# A minibinder for a bacterial plasmid stabilization system protein

The target is a bacterial plasmid stabilization system protein.

Target sequence: MKVSFHPEAKKELLEAINYYNEFNDQLGLEFVKEFYSATERIKLFPGAWSKLSNNTRRCLLNRFPYGIIYTVKDEQIIILAVMQLNKKPKLLEKQGIIAFYLI

Starting binder sequence: NDDEEEGKHEDVSLKAFLRVLARALWKGKEKRLEEVLPRIVKGVKMVLEGASVEEGAKLLEDEEDKRKLRAILRIVSENKDVFEFFL

Computed backbone of the complex, before any changes:
Amino acid sequence: MKVSFHPEAKKELLEAINYYNEFNDQLGLEFVKEFYSATERIKLFPGAWSKLSNNTRRCLLNRFPYGIIYTVKDEQIIILAVMQLNKKPKLLEKQGIIAFYLI
Amino acid sequence: NDDEEEGKHEDVSLKAFLRVLARALWKGKEKRLEEVLPRIVKGVKMVLEGASVEEGAKLLEDEEDKRKLRAILRIVSENKDVFEFFL
């Protein structure tokens, strides 16, 4: 099963990695390792996480206060957002997919 | 559409990721980091394709830069799937 990113989600991922790397260069690496592991679990079990909306779900990271917001379309995982949990998620208007605000 | 267009997006994404990771190693020498970053990216790709850490590190001439690149390449060799994710 293929994983792809909405452009905003890719930007958010890089911003999160940069945020942690400025405190400790190991934290940026640890963040991306956990993010990758979470995407692998989503690929194996795309329906295992709680729905945010009719067609979106959120997978939480274990060690970091971040969630991966995704949808499944045509046997493909589309990552819509990479969001810090204590912030309001943005409404995603593109592709006809609506992301849900978390806060 | 997805960000599946090949080569250019993946290289830029890997470059951006490596810039973030390397910034601490070249702290206070950010201009130097930008000068060597293309060779850091190339060295990482070489190791992902099976080259040794030393083969990748030889892309830099300065001994301090080589030491820093070895540190990065060792991390890459231990986490190849993570770095391949950005290709």

All structures and binding effects described here are computed predictions, not measurements.

## The first helix and the target surface around Ile17

The first design carries alanine in place of the binder's Asp3 and methionine in place of Val20, a pair that seems, in prediction, to hurt binding severely. Asp3 lies in a loop with no lasting target contact. Val20, in helix 1, rests against the target's Ile17 and Asn18, and its backbone hydrogen-bonds to the target's Asn21. The variant cannot be placed reliably on the target. A long methionine may fit poorly where a compact valine sits, though the two substitutions are not tested separately. The starting binder remains the incumbent, the best design so far and the basis for the next.

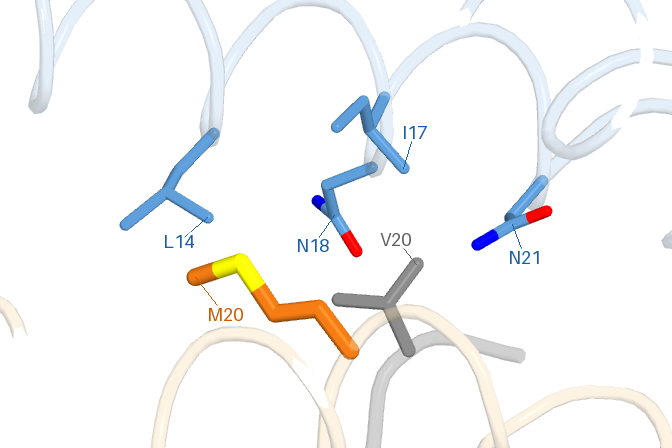
Methionine in place of Val20 near the target's Leu14, Ile17, Asn18 and Asn21, with the old side chain gray, the new one orange and target residues blue. In every panel, a dashed line is a polar contact in that particular model; the text counts only contacts that most of the models share.

The variant with tyrosine in place of Leu21 is predicted to be about as good a binder as the incumbent. This helix 1 leucine only grazes the target's Asn21. The tyrosine makes a backbone hydrogen bond to that residue and reaches the target's Leu29. The added contacts bring no evident advantage, and the leucine stays.

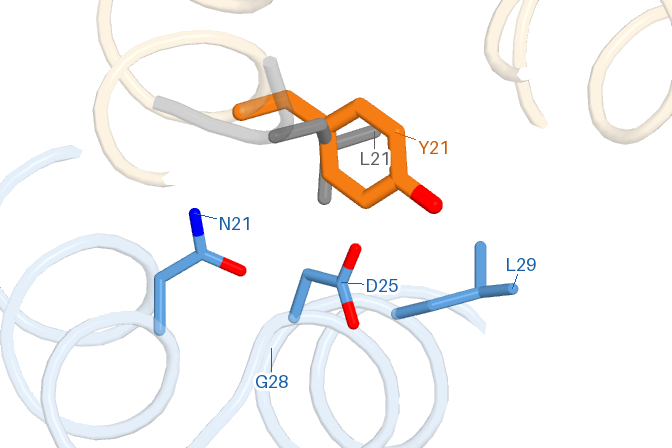
Tyrosine in place of Leu21, with the target's Asn21, Asp25, Gly28 and Leu29.

If the binder is given phenylalanine in place of Leu21, it is expected to bind much as before. The ring lies against the target's Ile17, Gly28, Leu29 and Val32, and the binder shifts on the target. That rearrangement may offset the value of covering more nonpolar surface. Neither aromatic residue is carried forward.

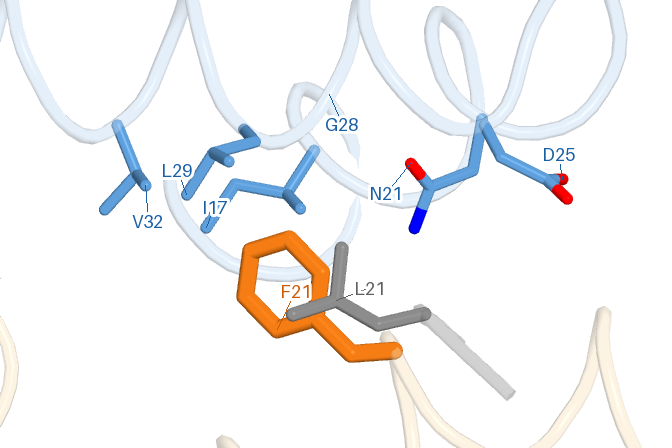
Phenylalanine in place of Leu21, with target residues including Ile17, Gly28, Leu29 and Val32.

With lysine in place of Phe17 and methionine in place of Asn79, predicted binding underperforms that of the incumbent. Phe17 extends from helix 1 onto the target's Ile17 and Val32, whereas Asn79, in a loop, only brushes the target's Lys33. No dependable bound arrangement emerges for the variant. The likelier cause is the exchange of a hydrophobic ring for a charge that is costly to bury, but the methionine cannot be excluded.

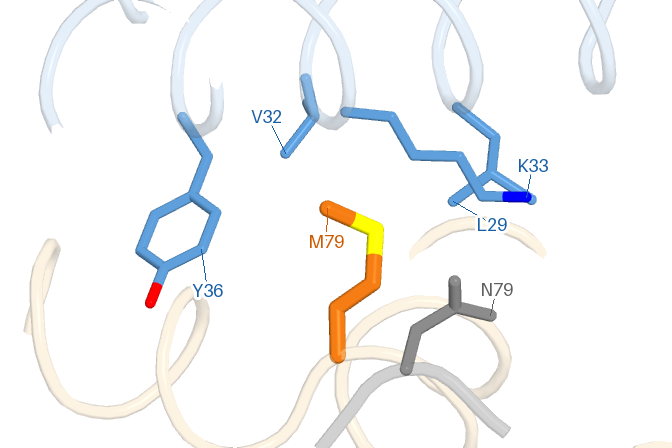
Methionine in place of Asn79, with the target's Leu29, Val32, Lys33 and Tyr36.

## The amino-terminal loop and the fourth helix

With the incumbent as the baseline, glutamate in place of Asp3 leaves predicted affinity about level. The substitution keeps the negative charge and lengthens the side chain by one carbon. Neither residue engages the target persistently, which fits the lack of an effect.

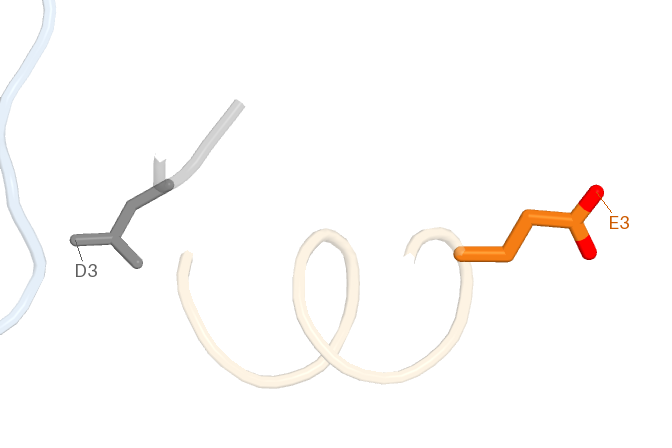
Glutamate in place of Asp3, with the old binder laid onto the new pose and no target residue near enough to draw.

The computed affinity conferred by asparagine in place of Glu4 and leucine in place of Ile75 roughly equals that of the incumbent. Loop position 4 has no settled partner before or after. In helix 4, leucine meets the target's Leu29 just as isoleucine does, as might be expected of nonpolar side chains of equal size. The starting binder is still the incumbent.

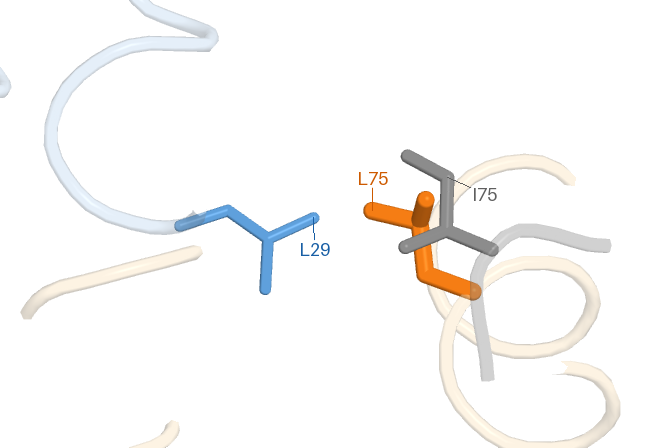
Leucine in place of Ile75, beside the target's Leu29.

Threonine in place of Glu10, together with lysine in place of Ala71, seems to help modelled binding. Neither original residue holds a steady contact. Thr10, in the loop, now hydrogen-bonds to the backbone of the target's Val3, and Lys71, in helix 4, forms a salt bridge with the target's Asp25. The binder's Asp11 also gains a hydrogen bond to the backbone of the target's Phe5, while the binder's Phe86 loses touch with the target's Leu13. The benefit could come from polar bonding to the target's strand, from the charge pair, or from both. This design becomes the incumbent.

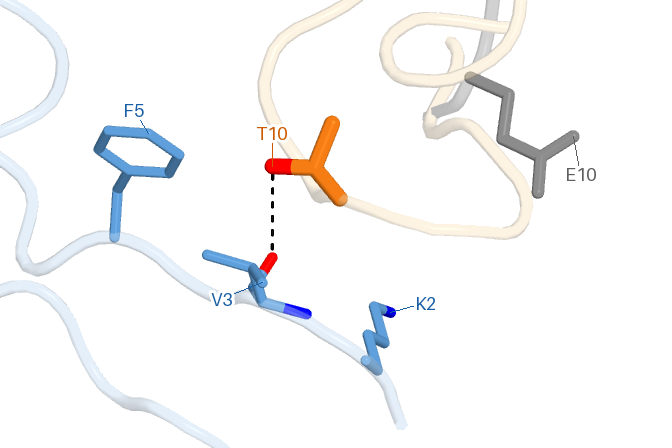
Threonine in place of Glu10 near the target's Lys2, Val3 and Phe5, with the old binder laid onto the new pose.

## The target's helices from Ile17 to Val32

The variant with asparagine in place of Phe17 is predicted to be a far worse binder than the incumbent. Phenylalanine spans the target's Ile17 and Val32, and with the small polar amide there, the binder finds no convincing position. Because this substitution stands alone, it ties the loss to position 17. It also agrees with the earlier lysine design, suggesting that this patch needs a substantial hydrophobic partner.

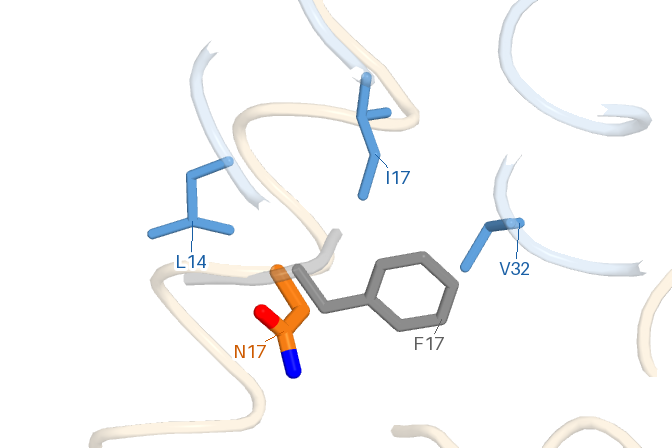
Asparagine in place of Phe17 near the target's Leu14, Ile17 and Val32, with the variant laid onto the earlier design's pose.

If the binder receives asparagine in place of Ala24 and arginine in place of Ile75, it is expected to bind far better. Ala24, in helix 1, scarcely reaches the target's Asn21 and Asp25, whereas asparagine hydrogen-bonds to the backbone of that Asn21. Arg75 preserves the contact with the target's Leu29 and also lies against Asp25. Arginine's long aliphatic stem can serve a nonpolar neighbor while its tip extends toward polar surface. Elsewhere, the binder's Asn79 gains a hydrogen bond to the target's Lys33, and the binder's Phe83 settles onto the target's Leu29. Neither substitution can be credited alone, and both pass into the new incumbent.

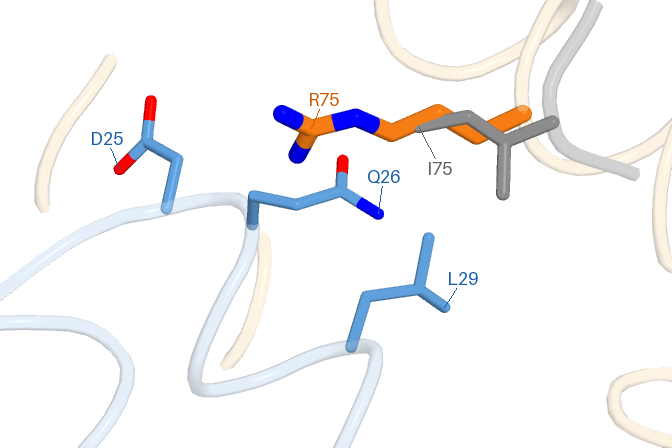
Arginine in place of Ile75, with the target's Asp25, Gln26 and Leu29.

## The target's first strand and its neighboring helices

With glycine in place of Asp11, predicted binding outperforms that of the incumbent. The loop aspartate touches the target's Ser4 and Lys10 and hydrogen-bonds to the backbone of its Phe5, while glycine only skims Phe5 and Lys10. Hydrogen bonds from the binder's His9 and Thr10 to the target's Val3 also disappear, as does that from Asn79 to the target's Lys33. In exchange, the binder's Val12 meets the target's Leu14, and the binder's Phe85 regains contacts with the target's Phe5 and Phe35 that it has in the starting complex. Glycine's flexibility may let the loop settle so that nonpolar packing outweighs the lost bonds. Gly11 is carried forward.

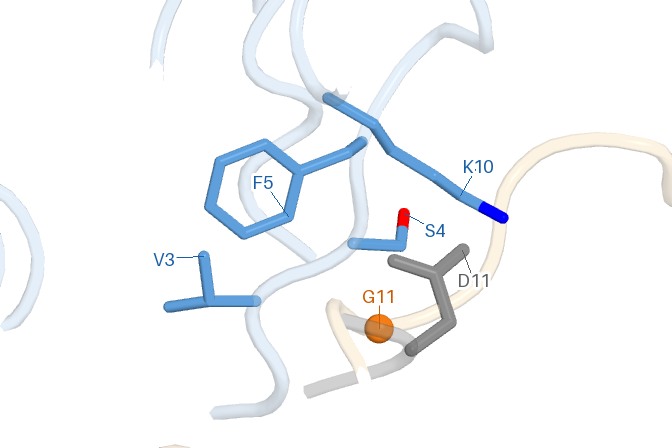
Glycine in place of Asp11, with the target's Val3, Ser4, Phe5 and Lys10.

Against this new baseline, valine in place of Arg23 and aspartate in place of Phe85 lower predicted affinity sharply. Arg23, in helix 1, hydrogen-bonds to the target's Asn18. Phe85, in helix 5, sits among the target's Phe5, Phe35, Tyr36 and Thr39. The variant yields no trustworthy complex, and either substitution could be responsible: valine's side chain cannot hydrogen-bond, and a carboxylate is poorly suited to a largely aromatic site.

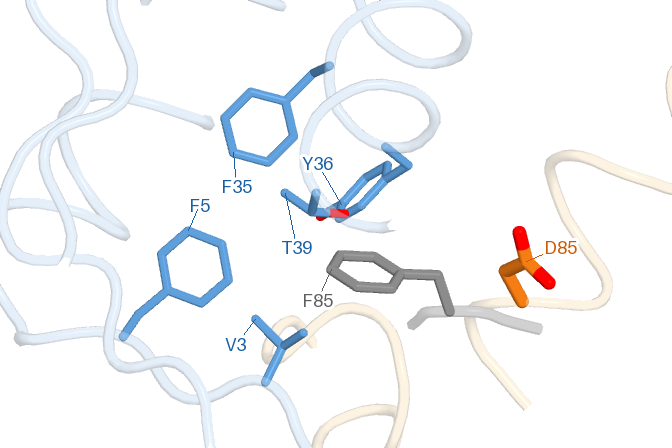
Aspartate in place of Phe85, with the target's Val3, Phe5, Phe35, Tyr36 and Thr39.

The modelled affinity conferred by tryptophan in place of Thr10 and tyrosine in place of Val20 trails far behind that of the incumbent. In the incumbent, Thr10 pairs backbone to backbone with the target's Phe5 and hydrogen-bonds to its Lys10. Val20 nestles against the target's Leu14, Ile17 and Asn18 and keeps its backbone bond to Asn21. With both large rings present, the binding arrangement is uncertain. Crowding at position 20 would also fit the earlier methionine result, but each of those designs includes another substitution.

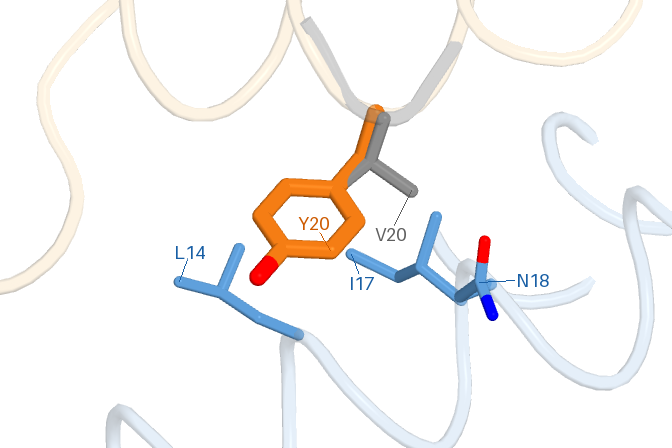
Tyrosine in place of Val20, with the target's Leu14, Ile17 and Asn18.

## The fifth helix and the target surface around Tyr36

Valine in place of His9, combined with tyrosine in place of Val82, appears to hurt computed binding badly. The loop histidine lies against the target's Phe5, His6 and Ile78, while valine makes only glancing contact with the target's Val3, Ser4 and Phe5. In helix 5, Tyr82 retains the target's Lys33 and Tyr36 as neighbors but loses Val32. The binder's Asn79 trades packing against Lys33 for a hydrogen bond to it. Close fit thus seems to suffer at both substituted sites, and their shares of the loss are unknown.

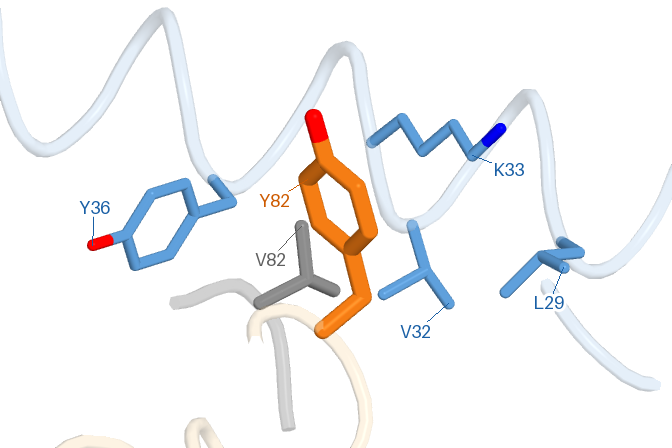
Tyrosine in place of Val82, with the target's Leu29, Val32, Lys33 and Tyr36.

The design with glutamine in place of Arg75 and methionine in place of Phe85 underperforms the incumbent in predicted binding. Gln75 keeps the target's Leu29 but no longer reaches Asp25. Met85 touches the target's Val32 and Tyr36, giving up Phe5, Phe35 and Thr39. The binder shifts, and its Glu6 gains a salt bridge with the target's Lys10. Meanwhile its Val20 loses the backbone bond to the target's Asn21, and its Asn79 and Asp81 come away from the target's Lys33 and Tyr36, respectively. A flexible thioether may fill the aromatic site less well than a ring, although the glutamine may contribute too.

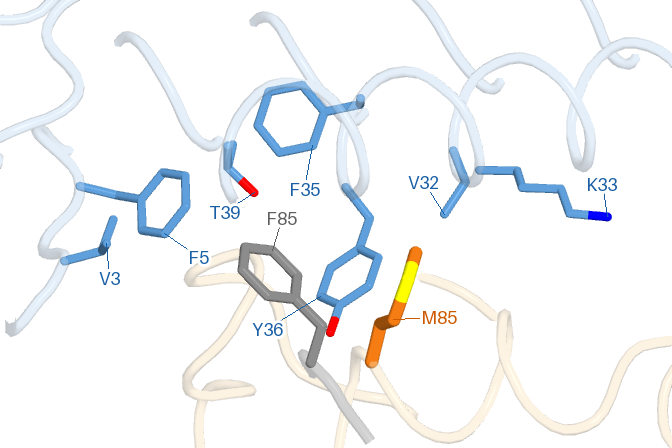
Methionine in place of Phe85, with target residues including Phe5, Val32, Phe35, Tyr36 and Thr39.

## The target surface around Asp25 and Leu29

Relative to the incumbent, methionine in place of Phe83 lowers predicted affinity greatly. This helix 5 phenylalanine leans on the target's Leu29, whereas methionine finds no stable partner. The binder moves: its Asp81 and Val82 lose the target's Tyr36, and its Phe85 loses the target's Phe5. A new salt bridge between the binder's Arg75 and the target's Asp25 does not compensate. Despite its modest direct contact, the ring seems to help position the rest of helix 5.

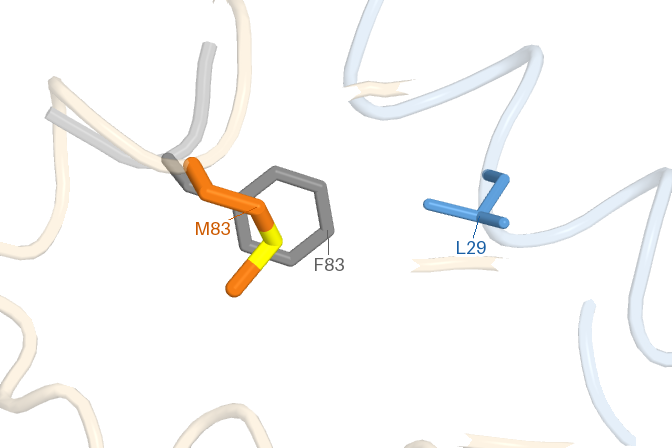
Methionine in place of Phe83, with the target's Leu29.

The predicted affinity conferred by lysine in place of Arg23 and methionine in place of Arg75 about equals that of the incumbent. Lys23 exchanges the hydrogen bond to the target's Asn18 for a salt bridge with its Glu22. Met75 lies against the target's Asp25 and Leu29 as arginine does, and the binder's Leu21 gains a backbone hydrogen bond to the target's Asn21. Reach and packing may therefore matter more than charge at position 75, unless the other changes mask a loss. The incumbent keeps both arginines.

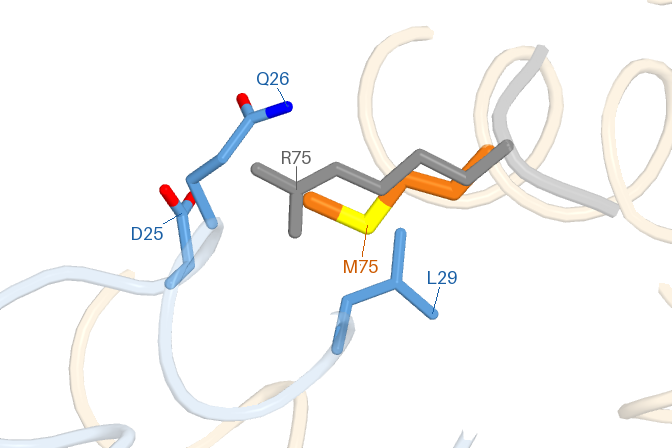
Methionine in place of Arg75, with the target's Asp25, Gln26 and Leu29.

## The interface as a whole

The best design overall carries Thr10, Gly11, Asn24, Lys71 and Arg75. It is predicted to bind far better than the starting binder, and its interface is modelled with confidence.

Final binder sequence: NDDEEEGKHTGVSLKAFLRVLARNLWKGKEKRLEEVLPRIVKGVKMVLEGASVEEGAKLLEDEEDKRKLRKILRRVSENKDVFEFFL

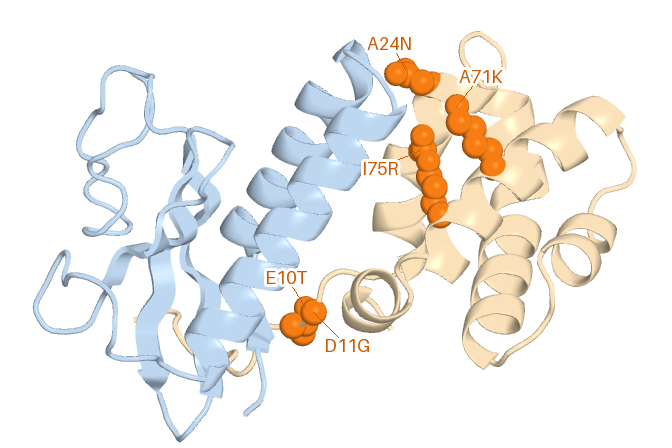
The whole final complex, with the target pale blue, the binder pale orange and the side chains that differ from the start as orange spheres.

The predictions favor a hydrophobic center built on the binder's phenylalanines. The clearest cases, each supported by a lone substitution, are Phe17 on the target's Ile17 and Val32, and Phe83 on the target's Leu29. Paired substitutions suggest keeping Phe85 among the target's Phe5, Phe35, Tyr36 and Thr39, and compact valines at binder positions 20 and 82. The binder's Phe86 covers the target's Leu13 and Val32 in the final complex but is never varied.

Around that center, the favored binder offers Lys71 as a charge partner for the target's Asp25, the small polar Asn24 beside the same residue, and a long side chain at position 75 spanning the target's Asp25 and Leu29. Binder position 23 appears to accept either arginine or lysine. Along the target's first strand, the predictions favor a loop with His9 for packing, Thr10 for hydrogen bonding and glycine at position 11, next to the nonpolar Val12.

They disfavor polar or charged residues at binder position 17, methionine at 83 and, less certainly, loss of the ring at 85 or added bulk at 20 and 82. Extra contacts alone, such as those made by aromatic residues at position 21, are not enough to raise predicted affinity.